Engineer: The target is a bacterial LysR family transcriptional regulator, and the binder is a nanobody, numbered sequentially along its chain.

Target sequence: MDNGDGHWENGVADLTDLNAFLQVARSQGFRQAARESGISSSALSDAVKRLEDQLGVRLFNRTTRSVLMTDAGRLLLERTAPAFAEVASALNEVKSSRGRTSG

Starting nanobody: QVQLVESGGGLVQAGGSLRLSCAASGRTFSSSAVGWFRQAPGKEREFVAVVSKDGSYTDYAHSVKGRFTISRDNAKNTVYLQMNSLKPEDTAVYYCAVIELFQYGDPEKYWGQGTQVTVSS

Computed backbone of the complex, before any changes:
Amino acid sequence: MDNGDGHWENGVADLTDLNAFLQVARSQGFRQAARESGISSSALSDAVKRLEDQLGVRLFNRTTRSVLMTDAGRLLLERTAPAFAEVASALNEVKSSRGRTSG
Amino acid sequence: QVQLVESGGGLVQAGGSLRLSCAASGRTFSSSAVGWFRQAPGKEREFVAVVSKDGSYTDYAHSVKGRFTISRDNAKNTVYLQMNSLKPEDTAVYYCAVIELFQYGDPEKYWGQGTQVTVSS
Repeated sequence: MDNGDGHWENGVADLTDLNAFLQVARSQGFRQAARESGISSSALSDAVKRLEDQLGVRLFNRTTRSVLMTDAGRLLLERTAPAFAEVASALNEVKSSRGRTSG
Repeated sequence: QVQLVESGGGLVQAGGSLRLSCAASGRTFSSSAVGWFRQAPGKEREFVAVVSKDGSYTDYAHSVKGRFTISRDNAKNTVYLQMNSLKPEDTAVYYCAVIELFQYGDPEKYWGQGTQVTVSS
């Protein structure tokens, strides 16, 4: 059932790994993303690498001093960042009703 | 919900040392990364240091690396910032913040009220 290669039969990318990609893209670098999140640069890099392996494409150019997105990375950012923003907005709306939900 | 109280600030001569503390209550402090930030008059709040929830990862702003050390004691729900070799440019209000590890899209830091550090020449 588990095959250990990070590719599951359901084909759904890990949202944790996708969130790591977005953090790196927004911060324009792994170190800055690590500072903002408190997750080490190596853990963020590993998460992004897992996502790249699952998708079969590179999202960042790993051979430069600066972090450069590939065309695939740019597409992924453009399509997923608004979706994550909508989820965050929905969660904040629920939190703003905390007198009824938090107790 | 976490409540944060910074302490340990004060007036110190250049070259001196201070140790700031950030004490908190609640489970989220020991399960969350914590950062120190500072804001000098007329400037934006800036990153100083961060420590991961288990203490295994730290990072520092270039301007303080080698002089400041962040650490945490999860048994006491407290995070520390040891500040050595202080300079006048370190003068600022220092804030600790709990950083939510699972937030995306719109992360929110929970801030303390700040403690003033003033370094005289």

Analyst: Every structure and binding outcome here is computed rather than measured.

Engineer: Sort the binder swap Y57→W, in CDR2, into one of three bins: stronger, weaker or no change.

Analyst: Stronger, by prediction, so it carries forward. Tyrosine lies against the target's G38–I39–S40 loop. Tryptophan keeps those contacts and adds target A34, probably because its broader ring covers more surface. Binder D106 and P107 also gain contacts.

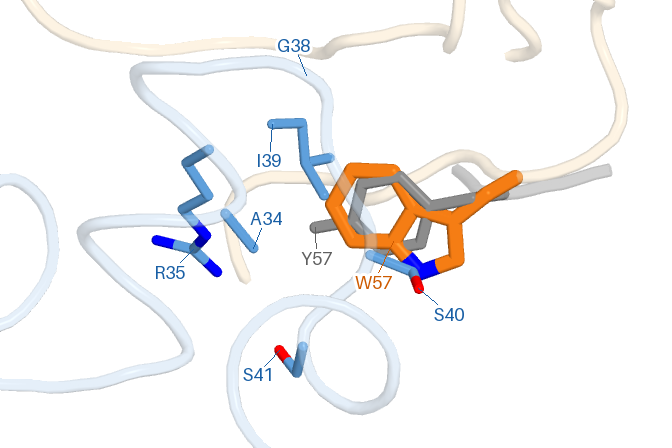
Binder Y57→W near target A34 and G38–S40, with the old side chain gray, the new one orange and target residues blue. Each close-up shows one of several predicted models, with close polar atoms joined by dashes; the text follows the consensus of the predictions, so the two can differ.

Engineer: True or false: G105→F, in CDR3, would outperform the best design so far.

Analyst: False, it is predicted to fall far behind. Glycine only grazes target N19 and F84, and phenylalanine yields no reliable pose. The loop may need glycine's flexibility or small size.

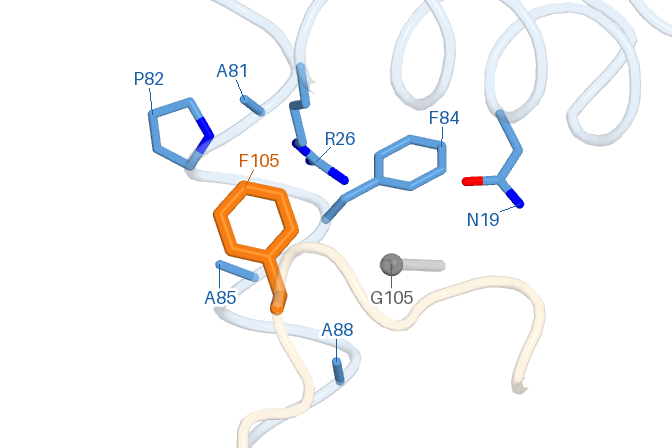
G105→F overlaid on the earlier pose, near target N19, R26 and F84.

Engineer: Does the S52→T variant, in CDR2, bind more tightly or more loosely?

Analyst: Much more loosely, as modelled, with no dependable placement. Serine just brushes target G38, which doesn't explain why one added methyl costs so much.

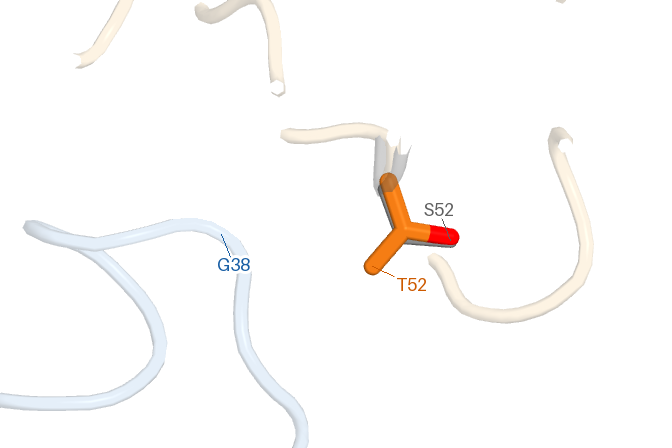
S52→T overlaid on the earlier pose, near target G38.

Engineer: Would L101→N with Q103→M, both in CDR3, tighten or loosen the grip?

Analyst: Tighten it, in the prediction, and both stay. Asparagine keeps leucine's packing on target S37 and I39, and its amide adds a hydrogen bond to the S37 backbone. Methionine, like glutamine, only skims the target around L15 and N19. The new bond is a plausible cause, but neither swap is tested alone.

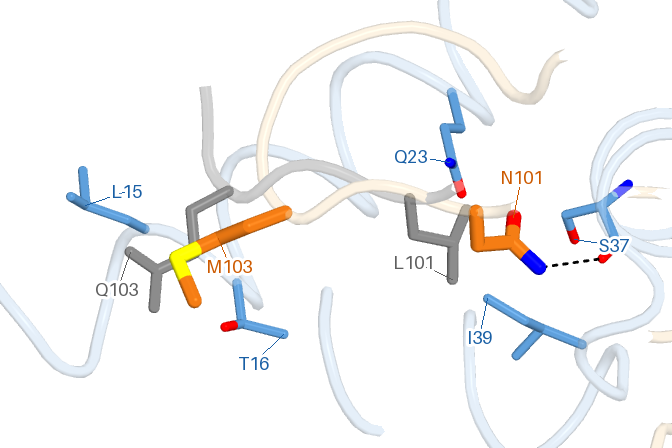
L101→N and Q103→M with target L15, T16, S37 and I39.

Engineer: Which bin for I99→L with G105→P in CDR3: stronger, weaker or unchanged?

Analyst: A weaker predicted binder. Leucine rests on target S37 as isoleucine does. Position 105 trades its backbone hydrogen bond from target N19 to R26 and touches A85. Binder Y104 gains contacts, but N101 loses its bond to target S37, so the loop may be settling less favorably.

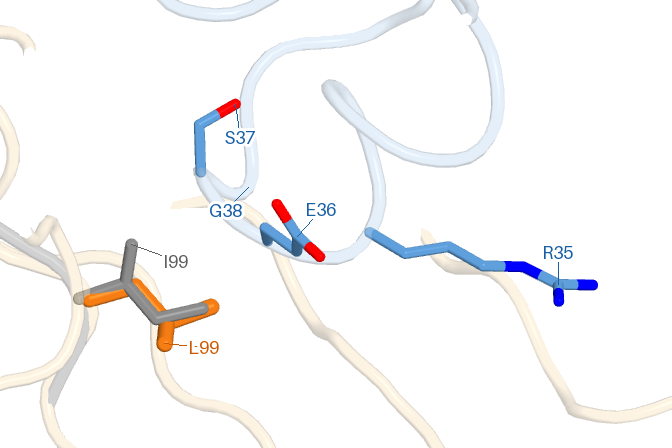
I99→L near target E36 and S37, with the old binder overlaid on the new pose.

Engineer: True or false: D59→I, in CDR2, would beat the best design so far.

Analyst: False, it is expected to do far worse. Aspartate forms salt bridges with target R31 and R35. Isoleucine has no charge to offer them, and no credible complex emerges.

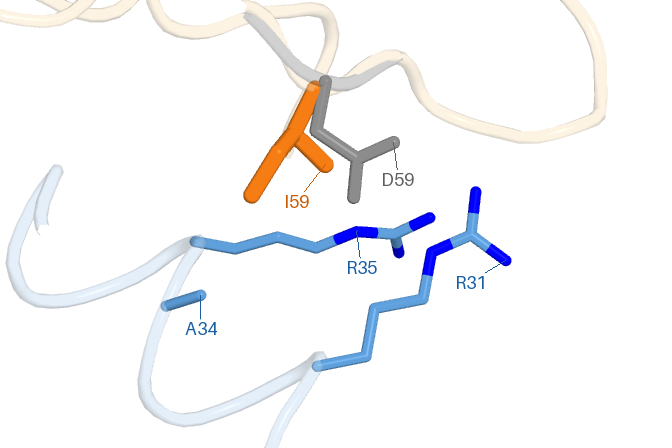
D59→I overlaid on the earlier pose, near target R31 and R35.

Engineer: Is binding tighter or looser with D59→W?

Analyst: Far looser, by prediction, again without a trustworthy pose. An aromatic ring can stack against arginine, but that apparently cannot replace two salt bridges.

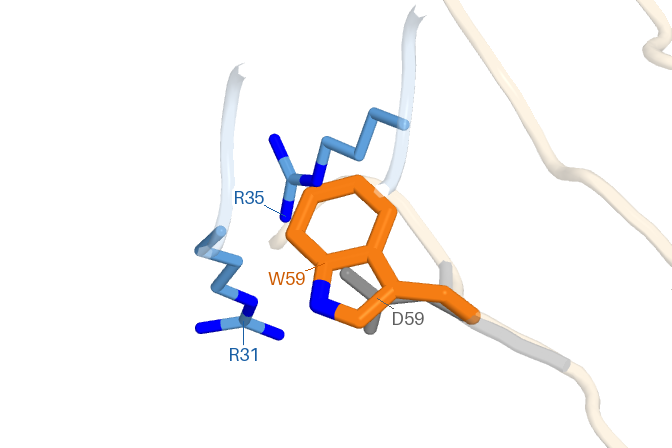
D59→W overlaid on the earlier pose, near target R31 and R35.

Engineer: What would I99→V with Y104→F, in CDR3, do to the grip?

Analyst: Loosen it greatly, the prediction says, leaving the pose uncertain. Isoleucine sits on target S37 and tyrosine on target F84. The swaps remove a carbon and a hydroxyl respectively, and this variant cannot separate their effects.

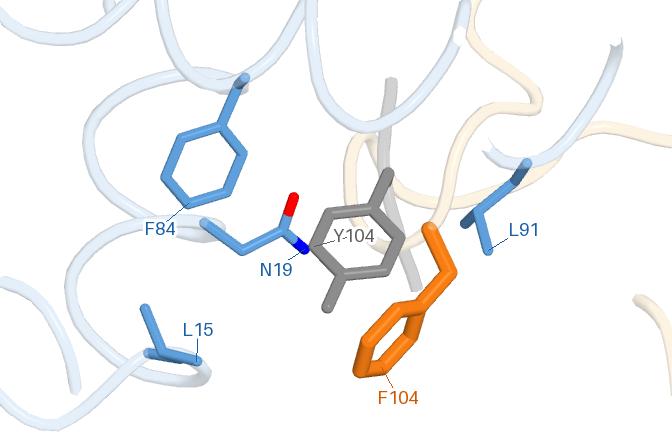
Y104→F with target L15, N19, F84 and L91.

Engineer: Stronger, weaker or no change for the reversal W57→Y?

Analyst: Much weaker, as computed, with no reliable pose. Tryptophan's reach across target A34 and G38–S40 seems important. The starting design does dock with tyrosine, so the cost apparently depends on the other swaps now present.

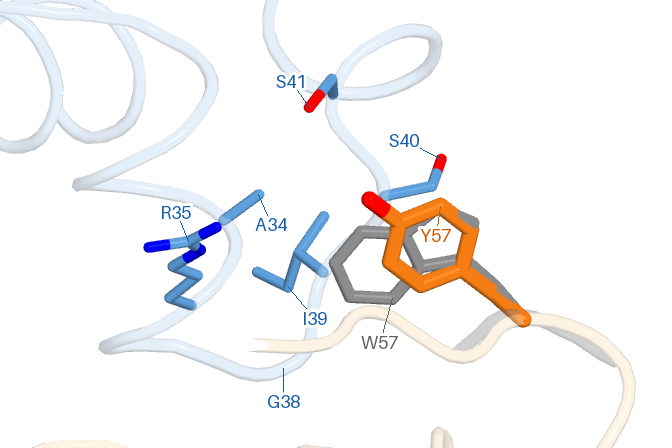
W57→Y overlaid on the earlier pose, near target A34 and G38–S40.

Engineer: True or false: P107→K, in CDR3, would come out ahead.

Analyst: False, it is predicted to underperform. Proline packs against target S37, whereas lysine puts a positive charge near target R26. The pose shifts, and despite some new contacts, binder N101 and G105 lose their hydrogen bonds. Repulsion and lost rigidity could both contribute.

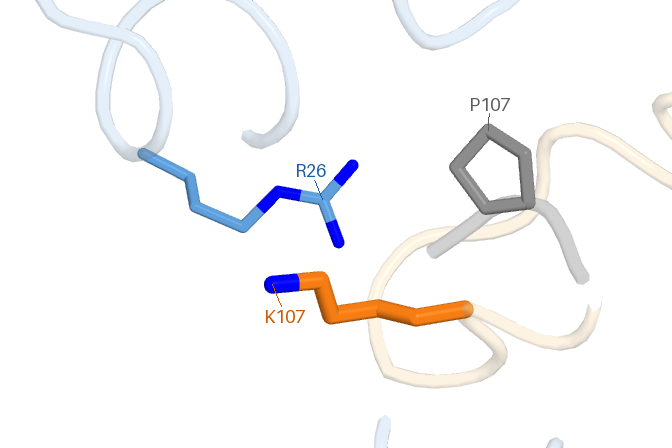
P107→K near target R26, with the old binder overlaid on the new pose.

Engineer: Does W57→I bind more tightly or more loosely?

Analyst: Far more loosely, in the prediction, and it finds no convincing placement. With tyrosine also falling short, the target's G38–S40 loop seems to favor tryptophan's broad face over hydrophobicity alone.

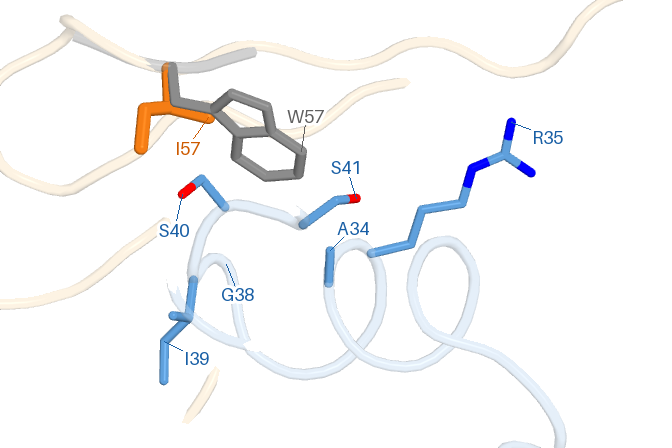
W57→I overlaid on the earlier pose, near target A34 and G38–S40.

Engineer: Would N101→H tighten or loosen the hold?

Analyst: Loosen it, as modelled. Histidine still touches target S37 and I39 but lacks asparagine's hydrogen bond to the S37 backbone, which suggests that the bond matters.

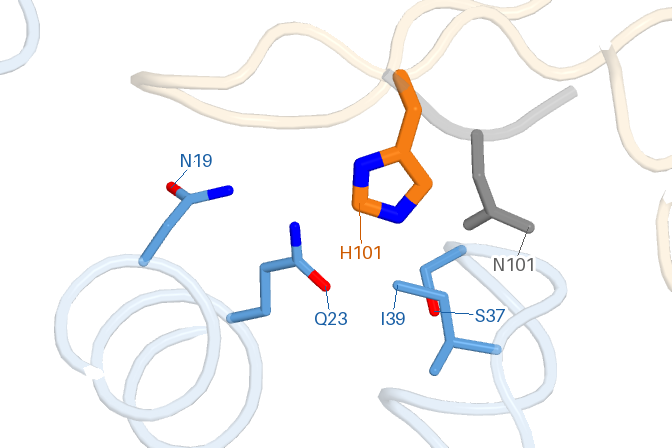
N101→H with target N19, Q23, S37 and I39.

Engineer: Which bin does D59→S fall into?

Analyst: Far weaker, by prediction, with no dependable pose. Serine is small and polar but cannot form salt bridges with target R31 and R35. Three very different neutral replacements now fare alike, pointing to the negative charge as the requirement.

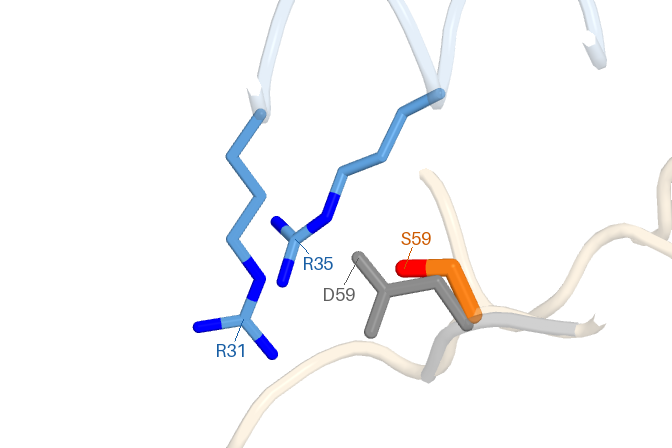
D59→S overlaid on the earlier pose, near target R31 and R35.

Engineer: True or false: A33→P in CDR1, with Y104→F and D106→E in CDR3, would outperform the best design so far.

Analyst: True, in the prediction, and all three carry forward. Proline keeps alanine's contact with target G38. Phenylalanine extends from target F84 to V87 and A88, a nonpolar patch that should suit it. Glutamate, though, gives up aspartate's salt bridge and only brushes target R26, and two backbone bonds to target N19 disappear. No single swap can take the credit, but Y104→F is evidently tolerated in this company.

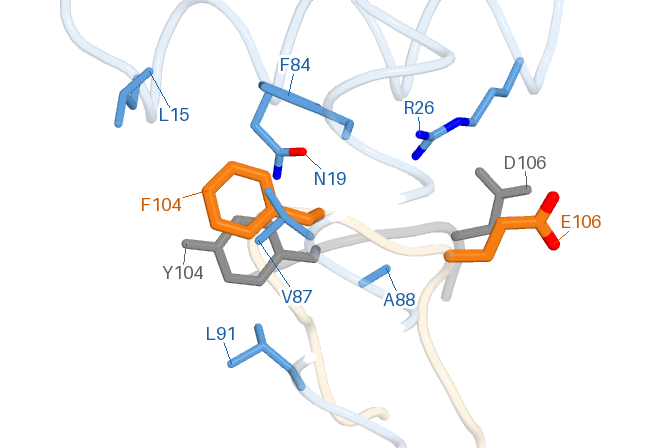
Y104→F and D106→E with target R26, F84, V87 and A88.

Engineer: Does S52→R bind more tightly or more loosely?

Analyst: More loosely, as computed. Arginine, like serine, hardly reaches target G38. Elsewhere, binder G105 gains a backbone bond to target R26 and binder M103 leaves target L15. The contacts offer no clear explanation.

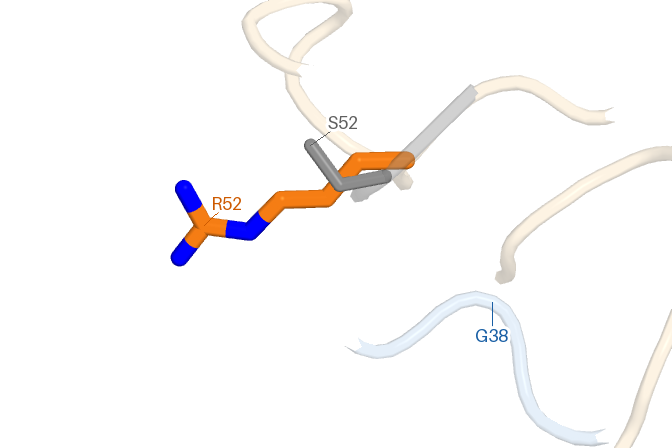
S52→R near target G38.

Engineer: Would P33→Q tighten or loosen the grip?

Analyst: Loosen it greatly, by prediction. Glutamine keeps the contact with target G38 and hydrogen-bonds to the target's A34 backbone, with further polar contacts appearing elsewhere. Yet binder D59 and I99 lose their packing on target R35 and S37. A compact residue may allow a closer fit.

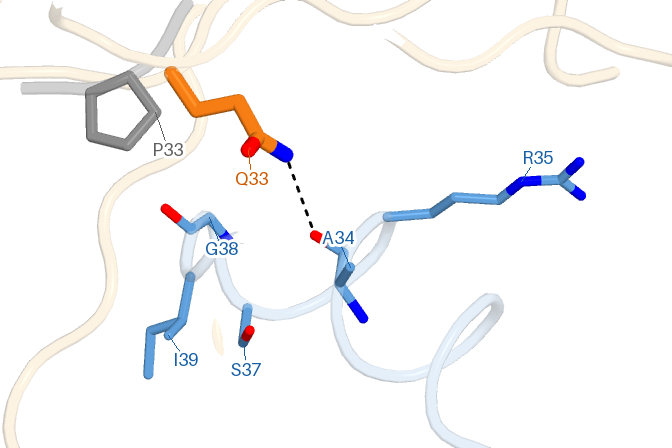
P33→Q with target A34, R35, S37 and G38.

Engineer: Stronger, weaker or no change for F102→S, in CDR3?

Analyst: A stronger predicted binder, so it stays. Phenylalanine scarcely touches target N19 and K95. With serine, this position's backbone hydrogen-bonds to N19, and binder K109 forms a salt bridge with target E36, though binder M103 loses its N19 contact. Shedding an underused ring may let the loop settle better.

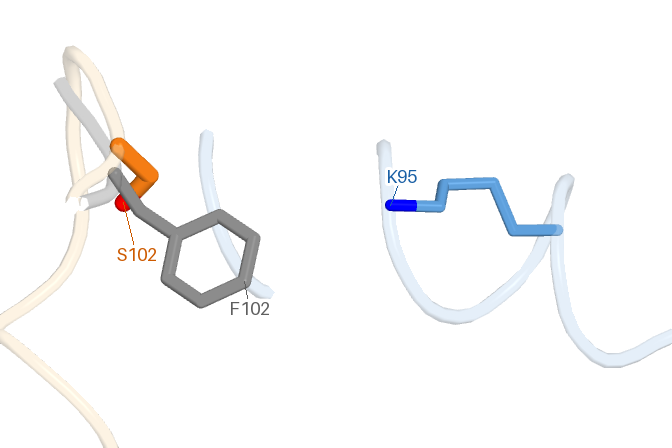
F102→S near target K95.

Engineer: True or false: M103→Y with F104→Y would beat the best design so far.

Analyst: False, it is predicted to underperform. Position 103 keeps target T16 but loses L15. Tyrosine at 104 meets the same target residues as phenylalanine: L15, F84, V87, A88 and L91. The lost contact or a hydroxyl in that greasy patch could be responsible.

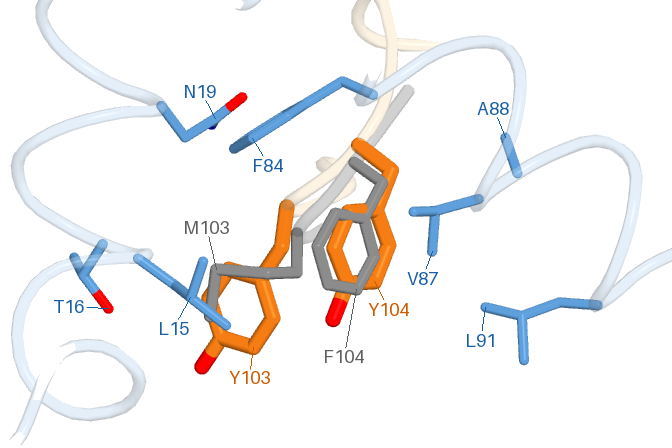
M103→Y and F104→Y with target L15, T16, F84, V87, A88 and L91.

Engineer: Which design is best overall?

Analyst: The one carrying A33→P, Y57→W, L101→N, F102→S, Q103→M, Y104→F and D106→E. It is predicted to bind far better than the starting nanobody, with a confidently modelled interface.

Final sequence: QVQLVESGGGLVQAGGSLRLSCAASGRTFSSSPVGWFRQAPGKEREFVAVVSKDGSWTDYAHSVKGRFTISRDNAKNTVYLQMNSLKPEDTAVYYCAVIENSMFGEPEKYWGQGTQVTVSS

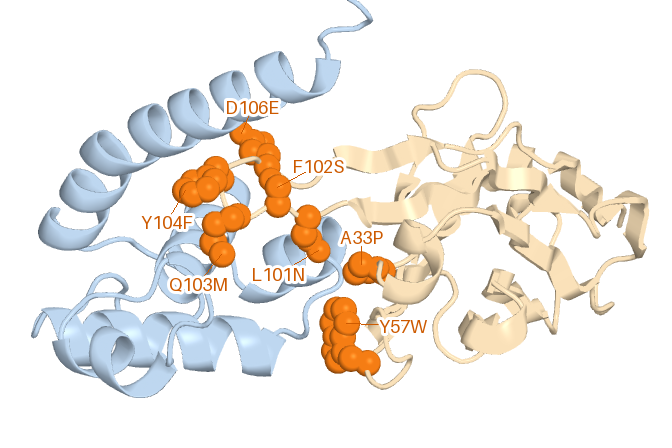
The whole final complex, with the target pale blue, the binder pale orange and side chains differing from the start as orange spheres.

Engineer: What does this target want from a binder?

Analyst: The predictions favor a negative charge at binder position 59, facing target R31 and R35, and tryptophan at 57, covering target A34 and G38–S40. Beside them, position 33 seems best kept compact against target G38.

In CDR3, they favor asparagine at 101 for its bond to the target's S37 backbone, and a small residue at 102, whose backbone meets target N19. Binder M103 packs on target L15 and T16, and F104 on the hydrophobic patch around target F84, though neither is tested alone. Binder I99 and P107 rest on target E36 and S37, while binder E106 and K109 form salt bridges with target R26 and E36 respectively in the final model.

They disfavor neutral residues at 59, smaller side chains at 57, glutamine at 33, a bulky ring at 105, a positive charge at 107 and, for unclear reasons, threonine or arginine at 52.